# Designing a minibinder against CheD

The target was the probable chemoreceptor glutamine deamidase CheD, from Gammaproteobacteria.

Target sequence: MSSYKKIVIHAGELVFGRGNKHIFTLLGSCISITLWHPVHRYSGMCHFALPRRPVGIPGKLDARYADDCIKIFKKAAEEKGTSLKEYECKVFGGGNMLHRYTDEKLPAELTDIERQNVGDSNAAEAFTQLISSGCQIKEADVGEFGYRRVWFNAYTGETRVEYTPVMKVNRVIV

Starting binder: NISDKDYGVRGPKEAYELLKRLVKKAKEKNMTPEEALKFFLEEFKKNGLLTDYILDEVLTIVYSEFVHGKDYFQ

Predicted complex (target, then binder):
């Protein structure tokens, strides 16, 4: 029986390394990118929520932003003597969670999110960043109107994705 | 194996530990999805943890845990 480490990552989190790990994440409008090196078995997974770091905001790299996630992955891969073009990558998430929510019950914070629908922007940025870095995109399951649960076997590179639609209902969340 | 050490970026631990506790409490009280959403948003706001990206997690957790009965934190 092989043993493995179970990891859950949340929005703004990223892991990169090697070993027998099973990583799980839950995605609404956020995006997860998986990386897997087929020869050395280095692997990475992130869960970002926003496409780009705001211009002029100083600070350390922040995995809540897609562009910073790619910078972190580039640095981590280079520290292992590899480059991102050697990795297989997959992209999941970017769903629209708010299209079925009624206005009667929206807190002000949700109204701001609904105005922007960041899922499409997150997916677009993920593809832009990965194409420019040379990763081979092996799979993508993005967009639509629902959320995704993703399991990543970091040792084998295999992923399992479960999409659940958020069906329209009058004035209630269902 | 040259390195066993994971490279990682962690999110706000306080926010995710709070969410875990709130999901447990909401389930114990048999809250509806609407009750759970309002409860979570209020508690995050009171604790100063309601940020620009945690809202998506809260809404998604409500759907997965309370509408569809899927276990995220186990």
């Amino acid at each position: 029986m092989s043993s493995y480490k179970k990891i859950v990552i949340h929005a703004g989190e990223l892991v990169f390394g090697r070993g027998n790990k099973h990583i799980f994440t839950l995605l609404g409008s956020c995006i997860s990118i998986t990386l897997w090196h087929p020869v050395h078995r280095y692997s990475g997974m992130c869960h970002f929520a926003l496409p780009r770091r705001p211009v002029g905001i100083p600070g350390k790299l922040d995995a809540r932003y897609a562009d910073d996630c790619i910078k972190i992955f580039k640095k981590a891969a280079e520290e292992k003597g590899t480059s991102l073009k050697e990795y297989e990558c997959k992209v999941f998430g970017g769903g629209n969670m708010l299209h079925r929510y009624t206005d009667e019950k929206l807190p002000a914070e949700l109204t701001d999110i609904e105005r922007q629908n960041v899922g499409d922007s997150n997916a677009a940025e993920a593809f832009t960043q990965l194409i420019s870095s040379g990763c081979q995109i092996k799979e993508a399951d993005v967009g639509e109107f629902g959320y995704r649960r993703v399991w990543f076997n970091a040792y084998t590179g295999e992923t399992r994705v479960e999409y659940t639609p958020v069906m329209k209902v009058n004035r209630v969340i269902v | 194996n040259i390195s066993d050490k994971d490279y990682g970026v962690r999110g706000p631990k306080e926010a995710y530990e709070l969410l875990k506790r709130l999901v447990k409490k909401a389930k114990e009280k048999n809250m509806t999805p609407e009750e759970a959403l309002k409860f979570f948003l209020e508690e995050f706001k009171k604790n100063g943890l309601l940020t620009d990206y945690i809202l998506d997690e809260v809404l998604t957790i409500v759907y997965s845990e309370f509408v569809h009965g899927k276990d995220y934190f186990q």

Every structure and binding outcome here was computed, and none was measured.

## The third helix and its neighbours

We began with three mutations in the binder: Ser3 to Gln, Tyr16 to Leu and Thr60 to Ser. Ser3 had no steady partner, Tyr16 lay against the target's His10 and hydrogen-bonded to its Ala11 backbone, and Thr60 rested on the target's Leu26, Gly28 and Tyr147. What these produced was weaker predicted binding, so the starting design remained the baseline, the best design so far. Leu16 lost the hydrogen bond, and Ser60 lost Tyr147 while bonding to the Gly28 backbone. Smaller side chains may have filled both sites less well.

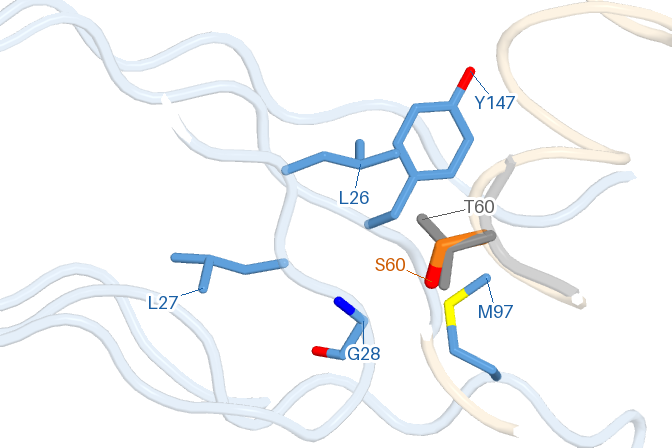
Thr60 to Ser near the target's Leu26, Gly28 and Tyr147, with the old side chain gray, the new one orange and target residues blue. Dashes in these pictures mark polar contacts in a single prediction; some don't hold up in repeat predictions, and the text doesn't count them.

Step two changed Pro33 to Tyr and Leu55 to Arg. Pro33, in the second helix, grazed the target's Ile173, while Leu55, in the third, touched its Glu109 and Ile113. Introduced into the binder, the pair gave a predicted affinity that was conserved, and neither was kept. Tyr33 found no partner. Arg55 retained leucine's neighbours, as its long stem allows, and added a salt bridge to the target's Asp112, with no evident net benefit.

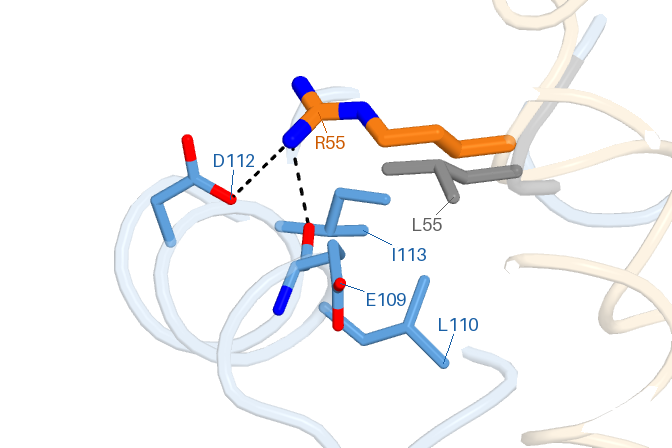
Leu55 to Arg among the target's Glu109, Leu110, Asp112 and Ile113.

Next came Thr60 to Ser again, with Ile61 to Tyr. Both original residues leaned on the target's Leu26. From what the model said, the mutations likely diminished binding, and we left them behind. Tyr61 hydrogen-bonded to the target's His10, but Ser60 no longer packed against Gly28 or Tyr147. Threonine's methyl group may have mattered, although serine was never tested alone.

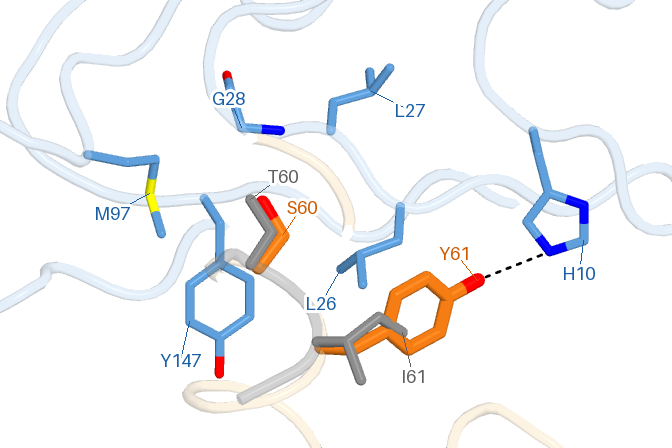
Thr60 to Ser and Ile61 to Tyr, with the target's His10, Leu26, Gly28 and Tyr147.

In step four the binder was changed by Arg10 to Phe, Tyr16 to Leu and Leu59 to Glu. Arg10 skimmed the target's Gly12 and Glu13, Tyr16 met its His10 and Ala11, and Leu59 lay on its Leu98. What followed for predicted binding was impairment, and the baseline stood. The binder shifted, Phe10 settled against the target's Leu14 and Ile72, and Glu59 hydrogen-bonded to its His99. A charge in place of a greasy contact was one plausible cost among several.

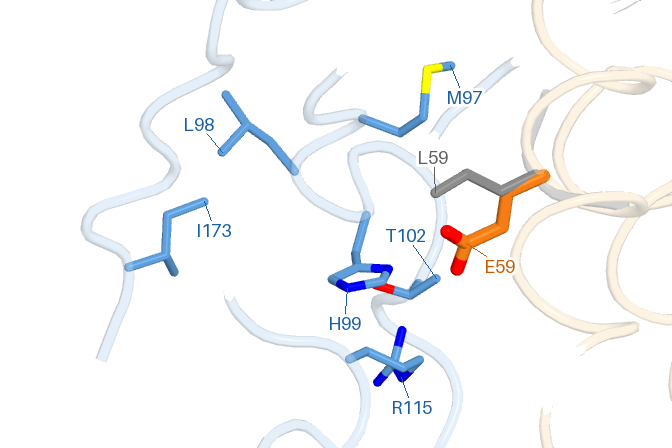
Leu59 to Glu near the target's Met97, Leu98 and His99.

Step five was a single mutation, Tyr63 to His. This third-helix tyrosine nestled among the target's Met97, Tyr147, Val166, Ile173 and Val174. What it produced was far weaker predicted binding, and it was discarded. The model could no longer place the binder with confidence, so there were no new contacts to read. Histidine is smaller and more polar, and presumably suited that hydrophobic patch poorly.

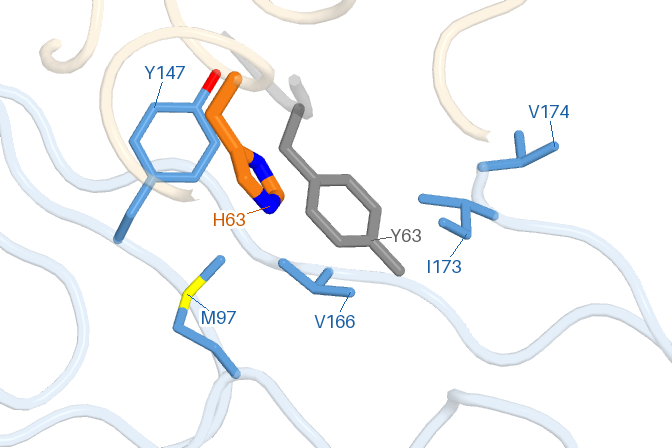
Tyr63 to His, laid onto the earlier pose, with the target's Met97, Tyr147, Val166, Ile173 and Val174.

Then came Val23 to Ile, Glu34 to Lys and Asp52 to Asn. Only Asp52 had a steady contact, a salt bridge from the third helix to the target's Arg64. Together they left the modelled affinity about where it was, and none was carried forward. Ile23 stayed clear of the target, Lys34 brushed its Val174, and neutral Asn52 gave up the bridge, which therefore seemed dispensable.

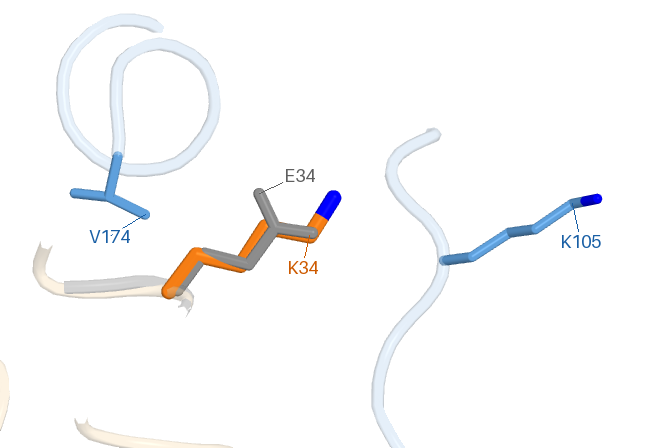
Glu34 to Lys near the target's Lys105 and Val174.

Step seven combined Glu57 to Asp with Thr60 to Ile. Glu57 lightly touched the target's His10, Ala11 and His47, and Thr60 sat over its Leu26, Gly28 and Tyr147. By the model's account, the pair likely diminished binding greatly, so we dropped it. The shorter Asp57 reached nothing steadily. Ile60 added the target's Leu27, but nearby the binder's Asp56 stopped packing against the target's Ser29. Isoleucine may have crowded a site beside the target's backbone, though either mutation could have been responsible.

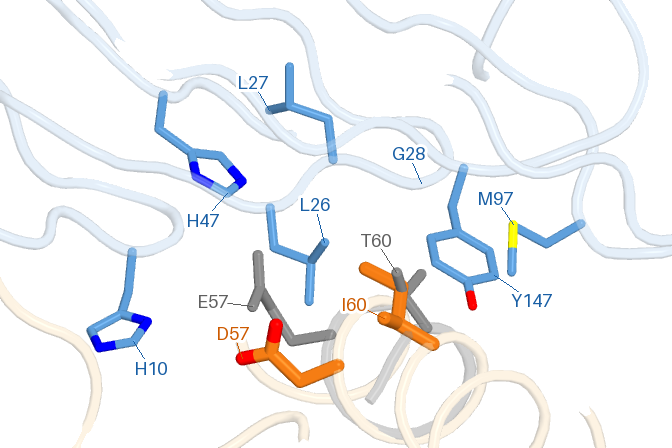
Thr60 to Ile and Glu57 to Asp, with the target's His10, Leu26, Leu27, Gly28 and His47.

## The strand and the flanking contacts

In step eight the binder received Val9 to Ala and Glu34 to Asp. Val9, in the binder's strand, paired backbones with the target's Leu14 and touched its Ala63, while Glu34 had no partner. No net effect on predicted binding followed, and the baseline stayed. Neither new residue held a steady contact, and the contacts did not explain why losing those of Val9 cost so little.

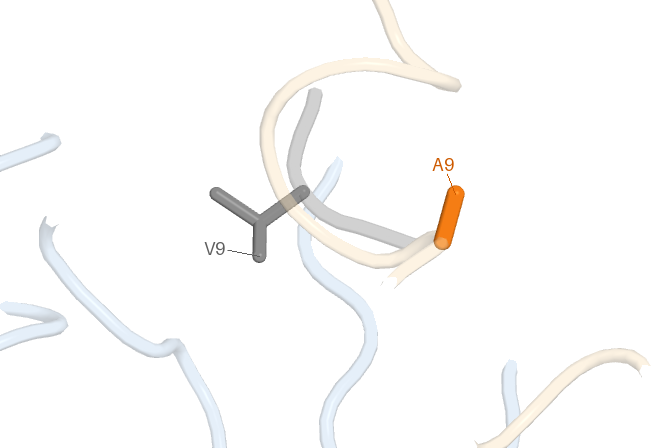
Val9 to Ala, with the old binder laid onto the new pose and no target residue close enough to draw.

Next were Asp6 to Asn and Lys70 to Arg. Asp6, in the strand, formed a salt bridge with the target's Lys21. Lys70, in the tail, bridged to the target's Glu162 while sitting near its like-charged Arg149. What they produced was essentially unaltered predicted binding, and neither was kept. Asn6 lost its bridge, and Arg70 reproduced both the attraction and the repulsion, as one might expect with the charge preserved.

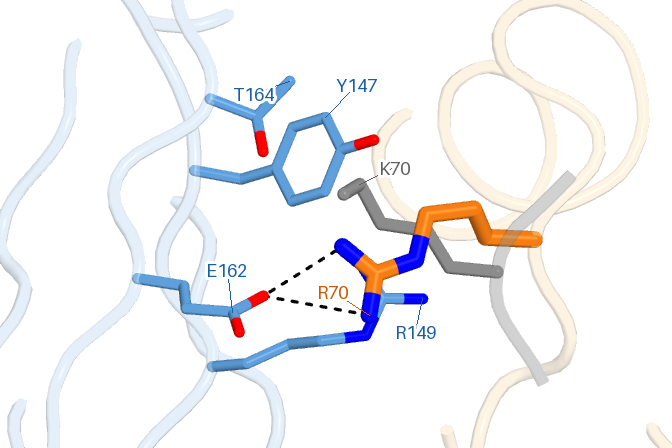
Lys70 to Arg beside the target's Arg149 and Glu162.

Step ten took Tyr7 to Phe and Glu57 to Gln. Tyr7 paired backbones with the target's Phe16 and touched its Ile72 and Ala76, while Glu57 hovered near its His10, Ala11 and His47. The computed affinity was conserved, and we kept the baseline. The binder shifted, bringing Phe7 against the target's Ile7, Val15 and Ile23, and Gln57 hydrogen-bonded to its His47. One set of hydrophobic contacts had apparently been exchanged for another.

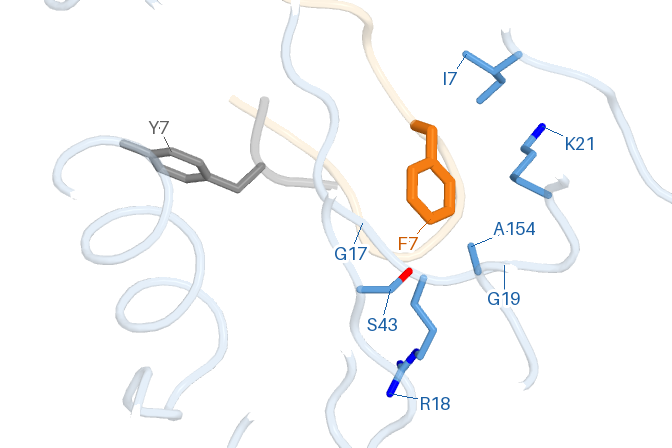
Tyr7 to Phe, with the old binder laid onto the new pose, near the target's Ile7, Gly17, Arg18 and Lys21.

Step eleven paired Gly8 to Ala with Tyr16 to Phe. Gly8, in the strand, grazed the target's Leu14 and Val15, and Tyr16, in the first helix, met its His10 and the Ala11 backbone. From what the model said, these likely enhanced binding, and both entered the new baseline. Phe16 kept His10 without the hydrogen bond, Ala8 touched as lightly as glycine had, and the binder's Arg10 gained a salt bridge to the target's Glu13. Alanine may have steadied the strand. The ring at position 16 may also have mattered more than its hydroxyl, since both leucine variants fared worse, but no variant separated these effects.

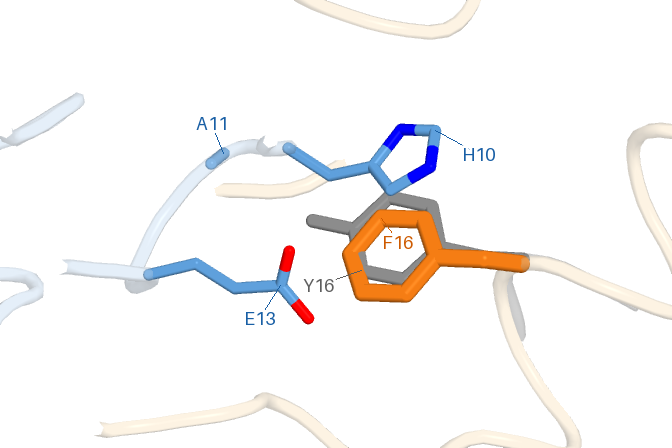
Tyr16 to Phe beside the target's His10, Ala11 and Glu13.

On that baseline we tried Lys5 to Phe, just before the strand, where lysine made a backbone hydrogen bond with the target's Lys80. What followed for predicted binding was no net effect, and it was set aside. Phe5 lay among the target's Ile7, Val15, Phe16, Lys21 and Ile23, and the binder's Asp6 bridged to Lys80. Losses elsewhere, including contact between the binder's Thr60 and the target's Met97, may have offset this.

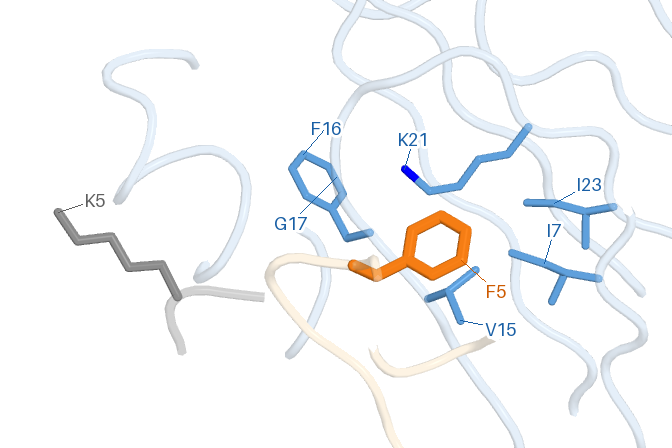
Lys5 to Phe, with the old binder laid onto the new pose, by the target's Ile7, Val15, Phe16 and Ile23.

Step thirteen brought Phe16 to Tyr, Leu41 to Gln and Tyr63 to Phe. Phe16 touched the target's His10, Leu41 its Glu109, and Tyr63 its Met97, Tyr101, Tyr147 and Val166. What these produced was weaker predicted binding, and none survived. Tyr16 regained its hydrogen bond, Gln41 lost touch with the target, and Phe63 kept its neighbours except Tyr101. Thinner hydrophobic packing was a possible cause, as was undoing part of step eleven.

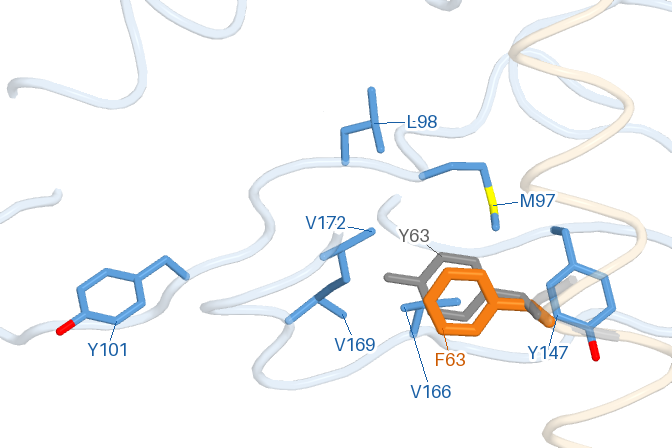
Tyr63 to Phe among the target's Met97, Tyr101, Tyr147 and Val166.

Then came Val9 to Ile, Leu37 to Val and Leu41 to Thr. Val9 paired with the target's Leu14, and the second-helix leucines now covered its Pro107, Leu110 and Glu109. The modelled affinity was compromised, so the baseline held. The binder shifted, Ile9 only skimmed the target, and Val37 and Thr41 lost contact. Shorter, beta-branched side chains probably lacked the reach, and they also suit a helix less well than leucine does.

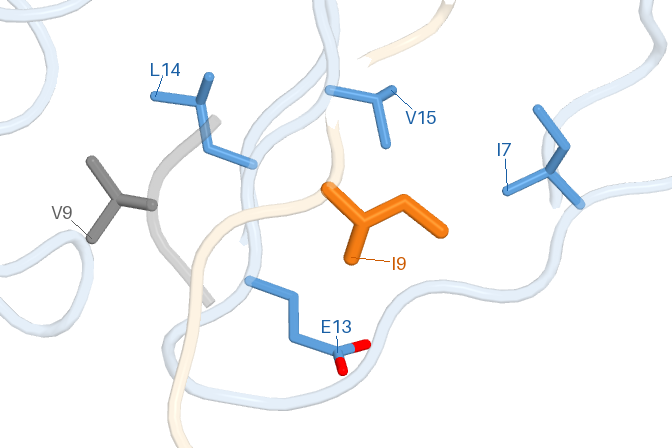
Val9 to Ile, with the old binder laid onto the new pose, near the target's Glu13, Leu14 and Val15.

## Along the third helix to the tail

Step fifteen combined Lys5 to Phe, Glu57 to Gln and Ser64 to Tyr. Lys5 bonded to the target's Lys80, Glu57 now bonded to its His10 and Ala11, and Ser64 touched its Leu26 and Tyr147. According to the model, the trio likely enhanced binding, and all three joined the baseline. Phe5 found the same patch as before, Gln57 hydrogen-bonded to the target's backbone at Ala11 and Leu26, and Tyr64 extended to the target's Arg149, whose flat charged group can stack against a ring. The other two mutations had appeared in neutral steps, making Tyr64 a tempting explanation, but it was never isolated.

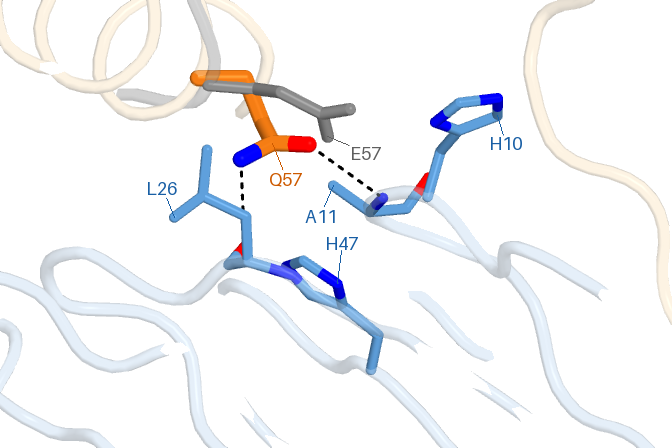
Glu57 to Gln among the target's His10, Ala11, Leu26 and His47.

Next the binder was changed by Leu50 to Ile and Tyr72 to Lys. Leu50, in a loop, touched the target's Glu109. Tyr72, in the tail, lay against the target's Val8, His10, Phe24 and Leu26 and hydrogen-bonded to His10. Severe impairment of predicted binding followed, and both were rejected. Neither replacement made steady contact. Losing an aromatic ring from a largely hydrophobic surface seemed the likelier cause, though Ile50 may have contributed.

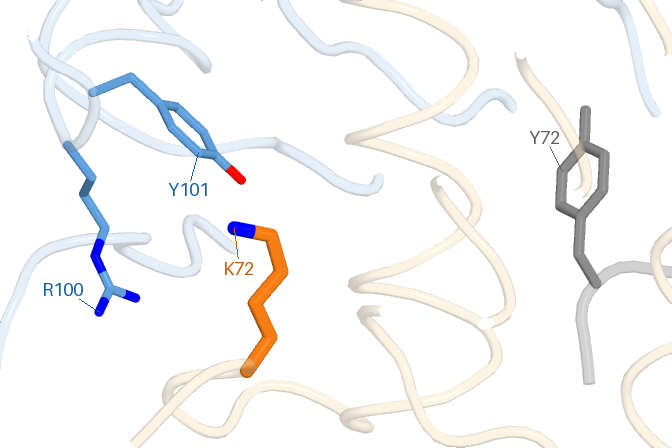
Tyr72 to Lys, with the old binder laid onto the new pose, near the target's Arg100 and Tyr101.

Step seventeen was Tyr53 to Asp, early in the third helix, where the ring touched the target's Ala11, Ala49, Leu50 and Arg64. What it produced was tighter predicted binding, and it became the baseline. Asp53 gave up both alanines, stayed against Leu50 and formed a salt bridge with Arg64. Here the credit belonged to one mutation, and complementing that positive charge was probably worth more than the ring's bulk.

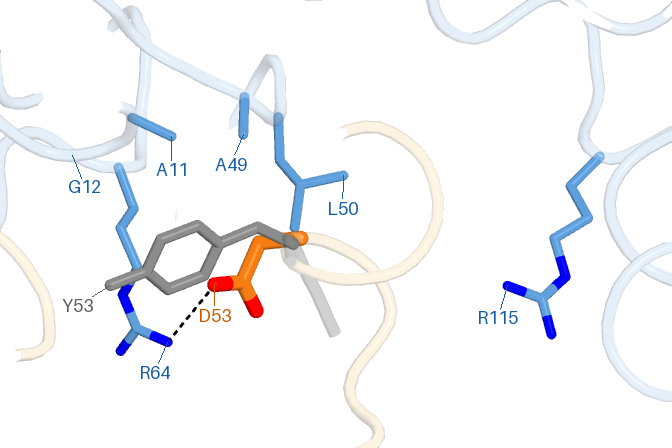
Tyr53 to Asp near the target's Ala11, Ala49, Leu50 and Arg64.

Step eighteen took Ile2 to Leu and His68 to Phe. Ile2 brushed the target's Ile7 and Val15, while His68, late in the third helix, touched and hydrogen-bonded to its Tyr147. Introduced together, they compromised the predicted affinity and were not kept. Leu2 still made only glancing contacts. Phe68 lay against the target's Tyr147 and Thr164 but could not form the hydrogen bond, which may explain the decline.

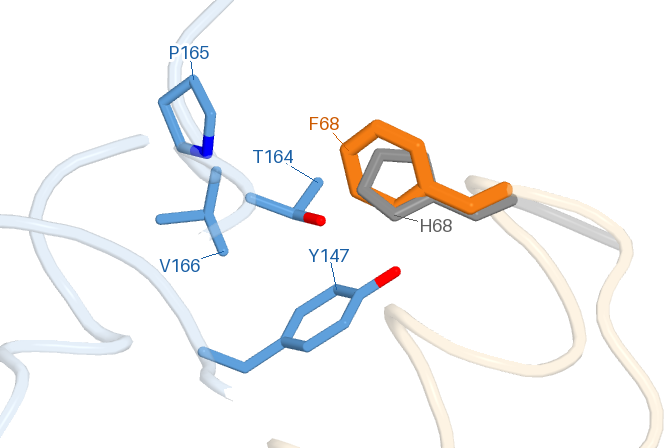
His68 to Phe beside the target's Tyr147, Thr164, Pro165 and Val166.

## The whole interface

The best design overall came from step seventeen and carried Lys5 to Phe, Gly8 to Ala, Tyr16 to Phe, Tyr53 to Asp, Glu57 to Gln and Ser64 to Tyr. It was predicted to bind far better than the starting design, with a confidently modelled interface.

Final binder: NISDFDYAVRGPKEAFELLKRLVKKAKEKNMTPEEALKFFLEEFKKNGLLTDDILDQVLTIVYYEFVHGKDYFQ

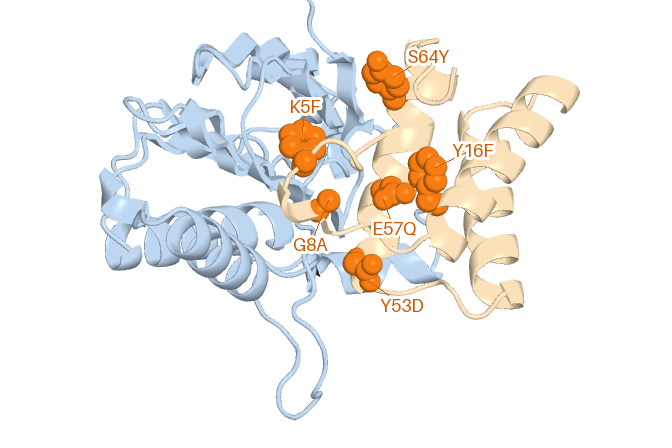
The final complex, with the target pale blue, the binder pale orange and the side chains that differ from the start as orange spheres.

So what did this target want? The predictions favored a helix laid across its Leu26, Met97 and Tyr147, with a large aromatic at binder position 63, best supplied by tyrosine, and an acid at 53 facing the target's Arg64. Those two preferences rested on single mutations.

The rest came from combined mutations and was less certain. Along that helix, the predictions favored Gln57 for backbone hydrogen bonds, hydrophobic Leu59, compact Thr60, aromatic Tyr64 and hydrogen-bonding His68. Around it, they favored the binder's Phe16 and Tyr72 against the target's His10, leucines at 37 and 41 near the target's Pro107, and a strand carrying Ala8 paired with the target's Leu14 and Phe16.

The changes to avoid, on these predictions, were histidine at binder position 63 and, more tentatively, lysine at 72, serine or isoleucine at 60, leucine at 16 and shorter side chains at 37 and 41. Extra contacts alone, as Phe5 showed, did not guarantee a predicted gain.